Q: What is the starting design, and how does it sit? The target is the addiction module toxin RelE from Hyphomicrobiales: MRVVRLKPYLRAMARMGLDDAAMRAIELDLAAAPEAHPVMKGLRGVRKARFALPGRGKSGGGRVIYFVAVRSAIYMMTAYPKNEADDLSPKQRKAVLAAIENLKKSES

The binder is a nanobody, numbered sequentially: EVQLVESGGGLVQAGGSLRLFCAASGFTFSSYYMAWLRQAPGKRREWVALINSKGLAMYADSVKDRFTISRDNAKNTVSLQMNSLKPEDTAIYFCARQDNYRFDLWGQGTQVTVSS

Structure prediction before any mutation:
């Protein structure tokens, strides 16, 4: 199973102070059950998973937004902290839709 | 006392194999993610492999299909089987504990030298 990190994901994780080691741990947990997390409405199969940072209290985690491709690749699309949003903004949703269109063309 | 102790390093010819061991003590080993990292002369320390508490593993591209990380929660050990070694694999190899997505405990390292 292959993990691909898109630029918005890298920028979001950096803003949250999460480095390569943190990202690998989150990605490893997703790889254990990539289709166990809810599909987001209207985002063409994109999923949202929660992650927590042990020892940072209840609000010390966030969400990762990702897509599972048919060839067992996981695309990490973006992320956000738990306390900033309940869901993606309209601008974020538009960017995710554009990215998923490009990914589906490449994966065909 | 809380510590990690690496062993199993040494000199090996290219194409050969080595198995590294890391013994953990002083903490609840089975609850933690464990990693191997390495640092070659003049280079930054780089991640090699990560294993979660349930034994699922992830590898750096440069070692995928040649190295295997495993853990024994009953013996509080993590190991790294290194096959098809190349001179580029020459480095000090460190065992590390990951907590809260950070490496907060390190061993002293064990030297691996791969001769051509």
């Amino acid at each position: 199973m292959r993990v691909v990190r898109l630029k918005p994901y890298l920028r979001a994780m950096a803003r949250m102070g999460l480095d390569d080691a943190a990202m690998r741990a989150i990605e490893l947990d997703l790889a254990a059950a990539p289709e166990a997390h809810p599909v987001m409405k209207g985002l063409r199969g994109v999923r949202k998973a929660r992650f927590a940072l042990p020892g940072r209290g209840k609000s010390g985690g966030g969400r990762v937004i990702y897509f599972v491709a048919v060839r067992s690749a996981i695309y990490m699309m973006t992320a956000y902290p738990k306390n900033e949003a309940d869901d993606l903004s309209p601008k974020q949703r538009k960017a995710v839709l554009a990215a998923i269109e490009n990914l589906k063309k490449s994966e065909s | 006392e809380v510590q990690l102790v690496e062993s199993g390093g040494g000199l090996v010819q290219a194409g050969g194999s080595l198995r590294l061991f890391c013994a953990a003590s002083g903490f609840t080993f089975s609850s933690y993610y464990m990693a191997w990292l390495r640092q070659a002369p003049g280079k930054r320390r780089e991640w090699v492999a990560l294993i979660n508490s349930k034994g699922l593993a992830m590898y750096a591209d440069s070692v995928k299909d040649r190295f295997t990380i495993s853990r024994d929660n009953a013996k509080n050990t993590v190991s790294l089987q290194m096959n098809s070694l190349k001179p580029e694999d020459t480095a000090i190899y460190f065992c590390a504990r990951q907590d809260n997505y950070r490496f907060d405990l390190w061993g002293q390292g064990t030297q691996v030298t791969v001769s051509s």

A: It has no reliable placement on the target. All structures and outcomes here are computed, so the verdicts reflect predictions rather than measured affinities.

Q: Is the binder double mutation N52D in CDR2 and Y101R in CDR3 harmful or helpful?

A: Harmful, the predictions say. Neither version settles into a credible pose, so contacts cannot explain why. The starting design remains the current lead.

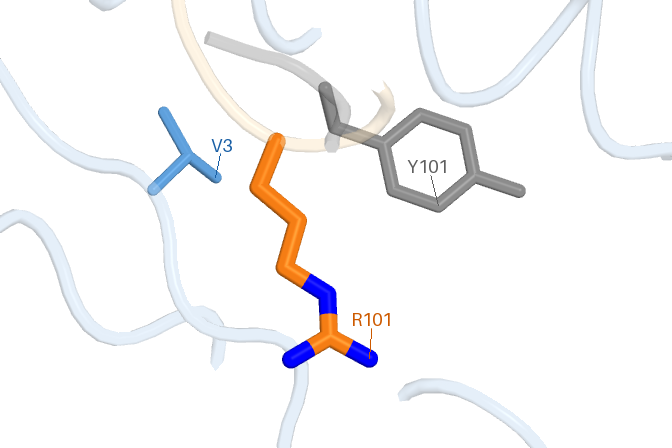
Y101R near target V3, with the old binder overlaid on the new pose, the old side chain gray, the new orange and target residues blue. Dashes in these pictures mark polar contacts in a single prediction; the description keeps to bonds found in a majority of the models.

Q: Does the CDR3 mutant F103Y gain or lose affinity?

A: It gains predicted affinity and becomes the current lead. A credible pose emerges, with Y103 against A21 on a target helix. That contact does not reveal why the added hydroxyl helps.

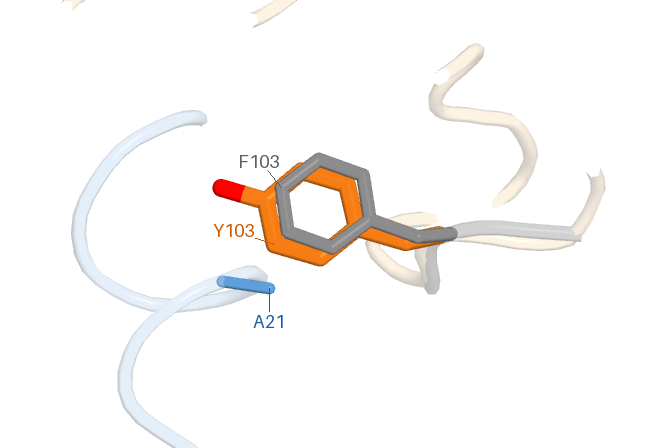
F103Y beside target A21.

Q: What is your verdict on L56F and A57Y in CDR2, with Q98N in CDR3?

A: Neither help nor hindrance, as modelled, so they are dropped. F56 keeps target A32 but loses target L28, which position 57 only grazes either way. The shorter N98 gives up glutamine's hydrogen bond to the target A21 backbone.

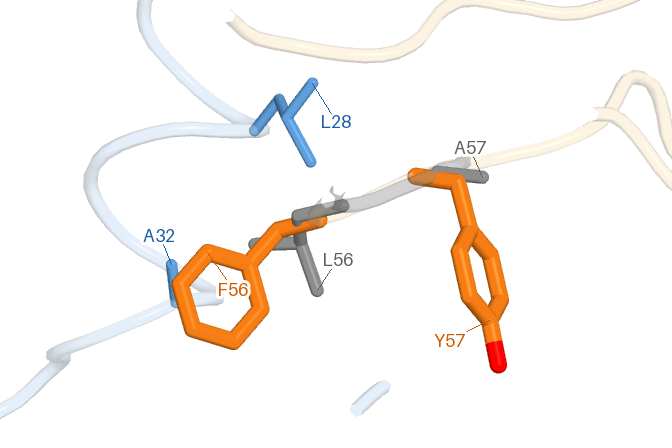
L56F and A57Y with target L28 and A32.

Q: Are I51E and N52Q in CDR2, with Y101W, harmful or helpful?

A: Very harmful in the prediction, with no reliable pose left. I51 grazed target L28 and N52 rested on it. Y101 lay against target A22, A25, I26, F51 and A52, hydrogen-bonding to the A52 backbone. Added charge or bulk may be responsible.

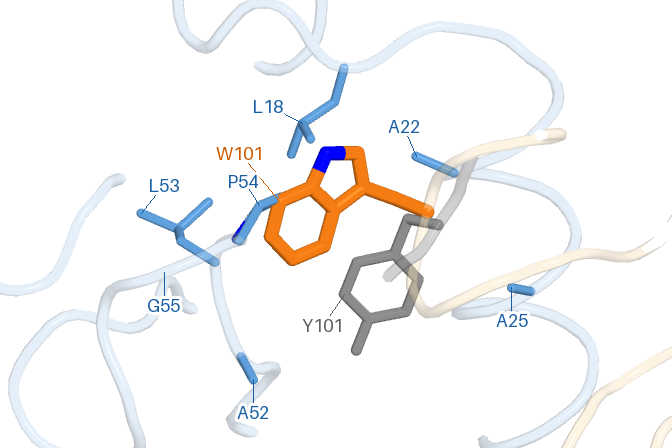
Y101W, overlaid on the earlier pose, near target A22, A25, A52 and P54.

Q: Does N100A in CDR3 gain or lose affinity?

A: Neither; predicted affinity is conserved, and N100 stays. Alanine rests on target loop residue P54, which asparagine only brushed, so this contact seems to matter little.

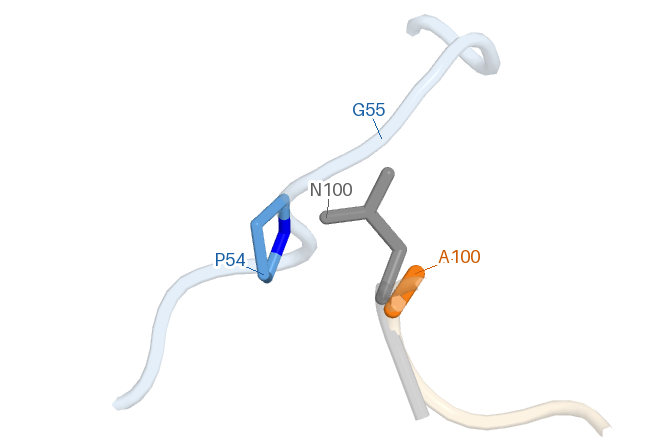
N100A beside target P54 and G55.

Q: How would you judge Y101L with Y103V?

A: A predicted help, giving a new current lead. L101 loses the bond to target A52 but makes a backbone-to-backbone hydrogen bond with target A22, and its nonpolar side chain meets target A22, I26, F51 and P54. V103 only skims target A21, which Q98 now leans on, while L56 leaves target L28. Neither mutation can be credited alone.

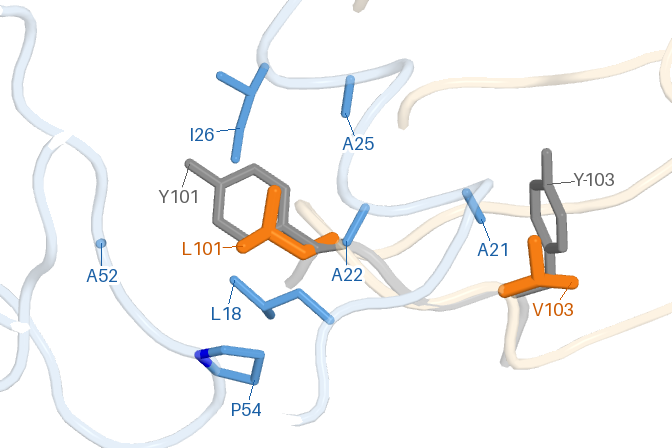
Y101L and Y103V with target A21, A22, I26 and P54.

Q: Is L56F with Q98M harmful or helpful?

A: Harmful, by prediction, so the current lead stands. F56 extends from target A32 to L28 and A31. M98 trades the hydrogen bond to target A21 for nonpolar contact with A21 and A25. R102 gains target P54, but Y33 loses target A25 and M58 loses target E27, possibly offsetting the gains.

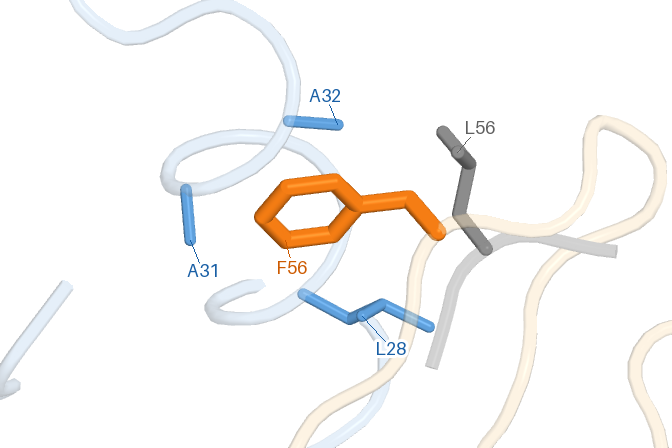
L56F with target L28, A31 and A32.

Q: Does combining L56F, Q98M and V103Y gain or lose affinity?

A: It gains predicted affinity, and all three carry forward. Position 56 stays on target A32, M98 covers target A21 and A25, and Y103 restores firm contact with target A21. Only V103Y separates this from the previous mutant, so tyrosine makes the difference here, perhaps by covering that small alanine better.

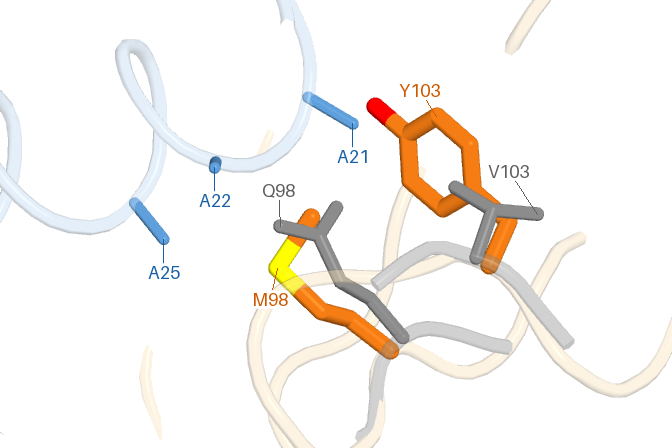
Q98M and V103Y with target A21, A22 and A25.

Q: What is the verdict on L50F in CDR2 with L101M?

A: A major predicted hindrance, leaving no dependable pose. L50 sat against target R24, A25 and L28, and L101 against target A22, I26 and P54. A ring at 50 may crowd the helix, though methionine could also contribute.

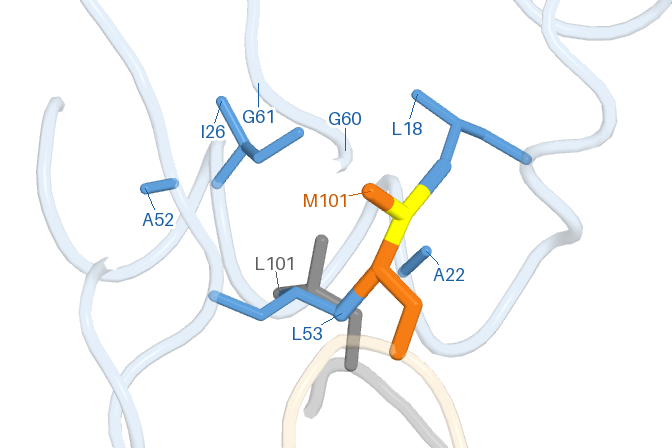
L101M near target L18, A22, I26 and A52.

Q: Is Y33F in CDR1, with I51F and F56R, harmful or helpful?

A: Severely harmful, as computed, and the placement becomes unreliable. Phenylalanine lacks the hydroxyl for Y33's hydrogen bond to target D29. Arginine brings charge where F56 met nonpolar target A32, and I51, which only grazed target L28, grows bulkier. Any could be responsible.

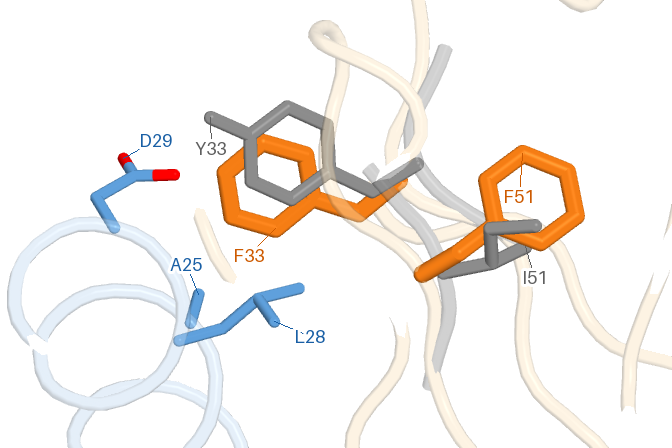
Y33F and I51F, overlaid on the earlier pose, near target A25, L28 and D29.

Q: Does the mutant with S53T in CDR2 and D99N and L101R in CDR3 gain or lose affinity?

A: It gains predicted affinity and becomes the current lead. R101 leaves target P54 but lies along target A22, A25 and I26, hydrogen-bonding to the backbones of A22 and A52. Arginine's long stem and polar tip plausibly suit that mixed surface. L50 loses target A25. Positions 53 and 99 make no lasting contact before or after, but could act indirectly.

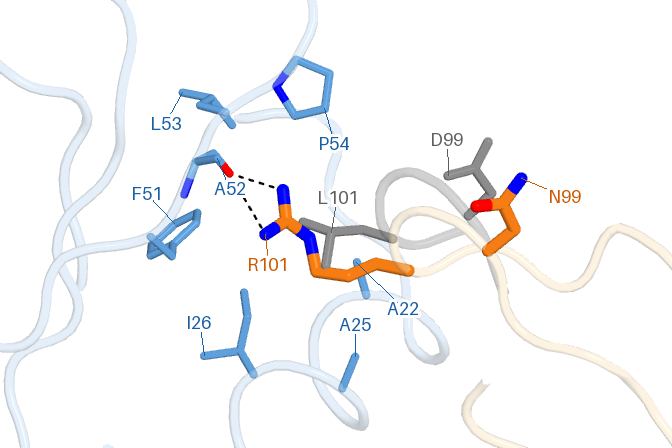
L101R and D99N with target A22, A25, I26 and A52.

Q: How do you rate R101Y with D104T in CDR3?

A: A predicted hindrance. Tyrosine keeps the hydrogen bond to target A52 and touches more of the target, including F51 and P54, but loses the backbone bond to target A22. Position 104 has no stable contact either way.

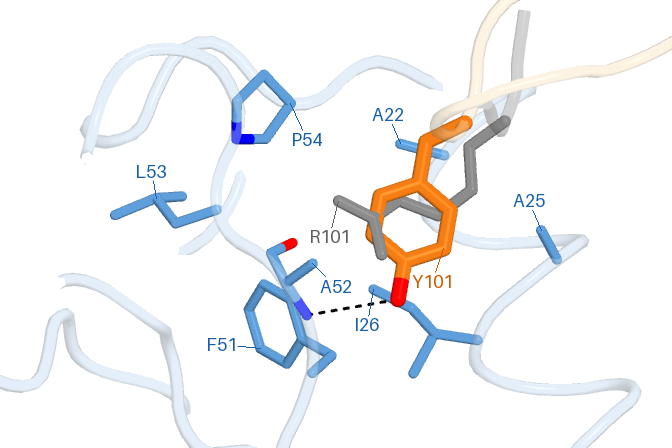
R101Y with target A22, I26, F51, A52 and P54.

Q: Is R101Y alone harmful or helpful?

A: Harmful in the model, so R101 stays. This time tyrosine keeps the bond to target A22 and loses the one to target A52. Arginine may be better at holding both together.

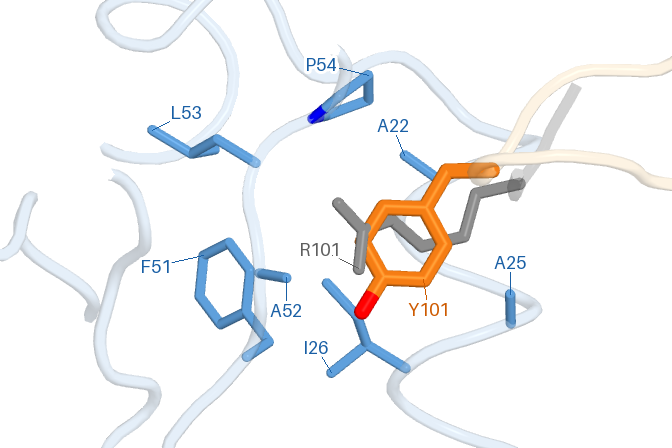
R101Y near target A22, A25, I26, A52 and P54.

Q: Does the mutant with L50E, F56M and R101K gain or lose affinity?

A: It loses a great deal of predicted affinity, with no trustworthy pose. Glutamate puts charge where L50 met target R24 and L28. Methionine removes the ring covering target L28, A31 and A32, and lysine lacks arginine's broad hydrogen-bonding tip. Their separate costs are unknown.

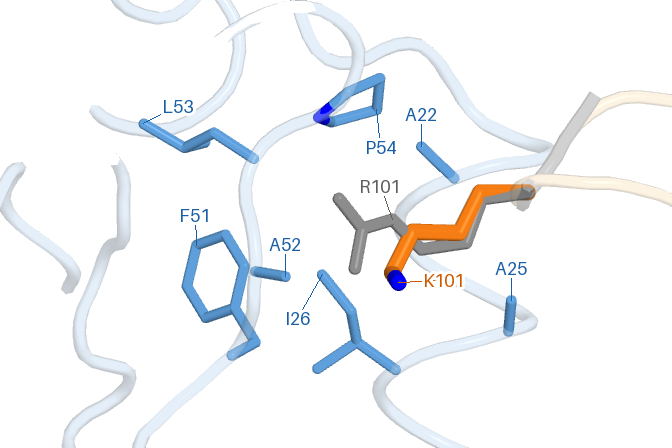
R101K near target A22, A25, I26 and A52.

Q: What is your verdict on Y33D, L50F and F56Y?

A: A large predicted hindrance, and the binder shifts. D33 loses tyrosine's hold on target L28 and D29, perhaps repelled by the latter's like charge. F50 keeps target L28 but not R24, and Y56 leaves its patch to brush target A21. M58, M98 and R101 also lose contacts.

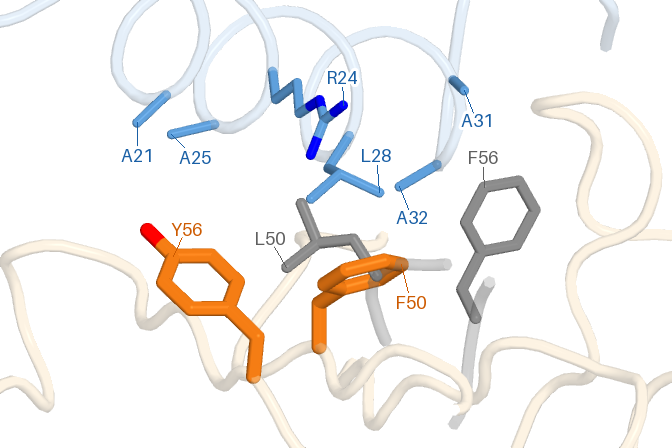
L50F and F56Y with target A21, R24, L28 and A32.

Q: Is Y33M with Y103T harmful or helpful?

A: Strongly harmful by prediction, with no convincing pose. Methionine cannot reproduce the hydroxyl's bond to target D29, and threonine offers less surface for target A21. Either loss could matter.

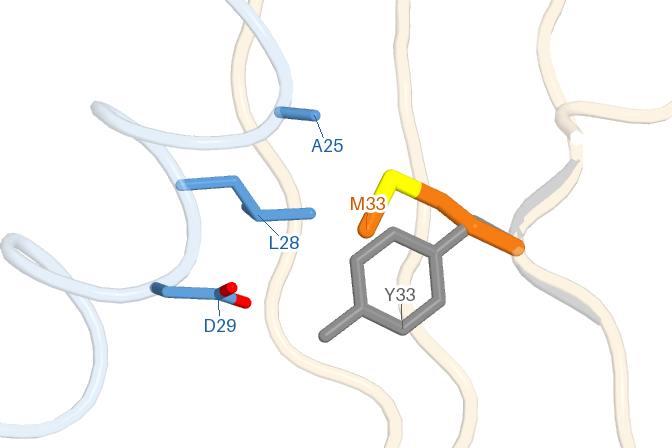
Y33M, overlaid on the earlier pose, near target A25, L28 and D29.

Q: Does Y103I gain or lose affinity?

A: It loses predicted affinity, although isoleucine still meets target A21. R101 gains a salt bridge with target D29 but loses its bond to target A52. M58 trades target E27 for V3 and A31, and N52 leaves target L28. Tyrosine may help position the wider interface.

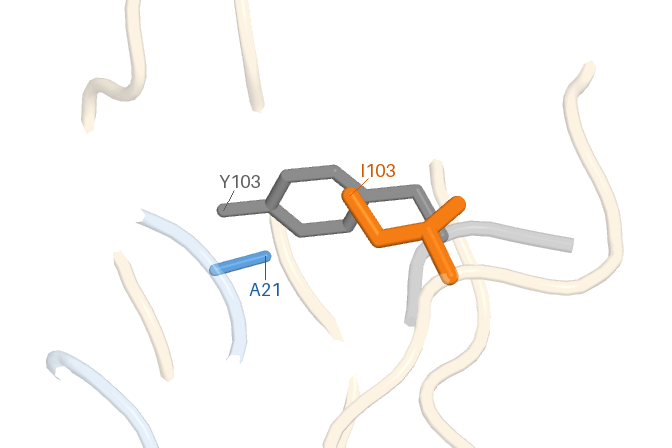
Y103I beside target A21.

Q: How would you judge F56L with R101Y?

A: A predicted hindrance. L56 keeps target L28 and A32 but misses A31. Y101 bonds to target A52 but loses the backbone bond to target A22. Y33 leaves target L28 and, like L50, gains target A25. Since R101Y is unfavorable alone, leucine's share is unclear.

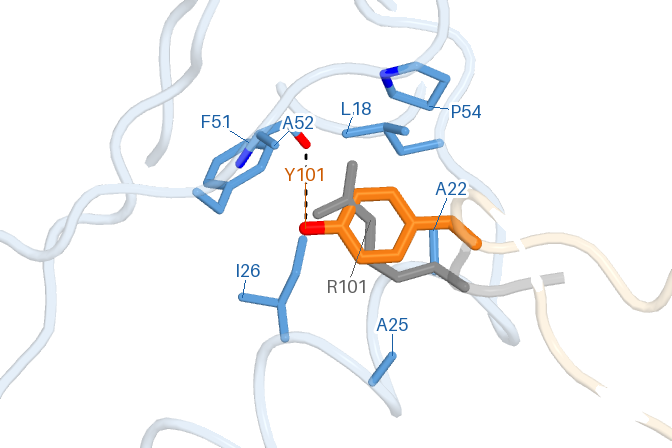
R101Y with target A22, I26, F51, A52 and P54.

Q: Which design is best overall?

A: The current lead, carrying S53T, L56F, Q98M, D99N, L101R in place of the original Y101, and F103Y. It has a confident modelled interface and is predicted to bind far better than the start.

Its sequence is: EVQLVESGGGLVQAGGSLRLFCAASGFTFSSYYMAWLRQAPGKRREWVALINTKGFAMYADSVKDRFTISRDNAKNTVSLQMNSLKPEDTAIYFCARMNNRRYDLWGQGTQVTVSS

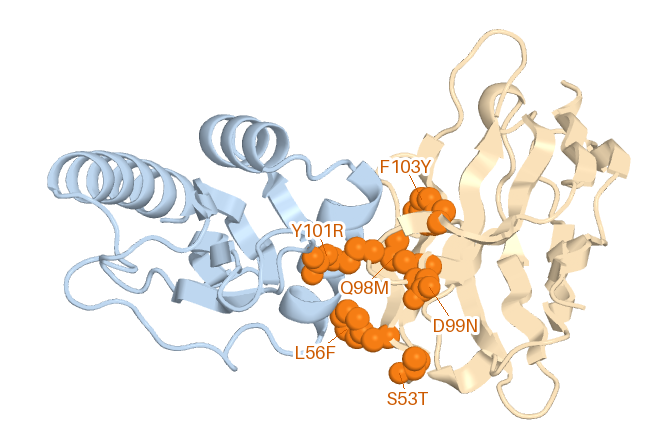
The whole final complex, with the target pale blue, the binder pale orange and side chains changed from the start as orange spheres.

Q: What does this target want from a binder?

A: The predictions favor broad, mostly nonpolar coverage of its alanine-rich helix from A21 to A32, with a few hydrogen bonds. The best single-position evidence supports binder Y103 on target A21, and binder R101, which lies along the helix and bonds to the target backbone at A22 and A52. Both depend on context, since V103 appears in an improved mutant and R101 in a poorer one.

Evidence from combined mutations favors tyrosine at binder 33 for target D29 and a compact hydrophobe at binder 50 for target R24 and L28. Nonpolar F56 and M98 cover opposite ends of the patch, while binder W47, N52 and M58 add contacts around target R24, E27 and L28.

The predictions discourage replacing Y33 or L50, putting charge at binder 56, or altering I51, although these changes only appear alongside others. They also warn against chasing extra contacts for their own sake: tyrosine at binder 101 can touch more of the target than arginine and still fare worse.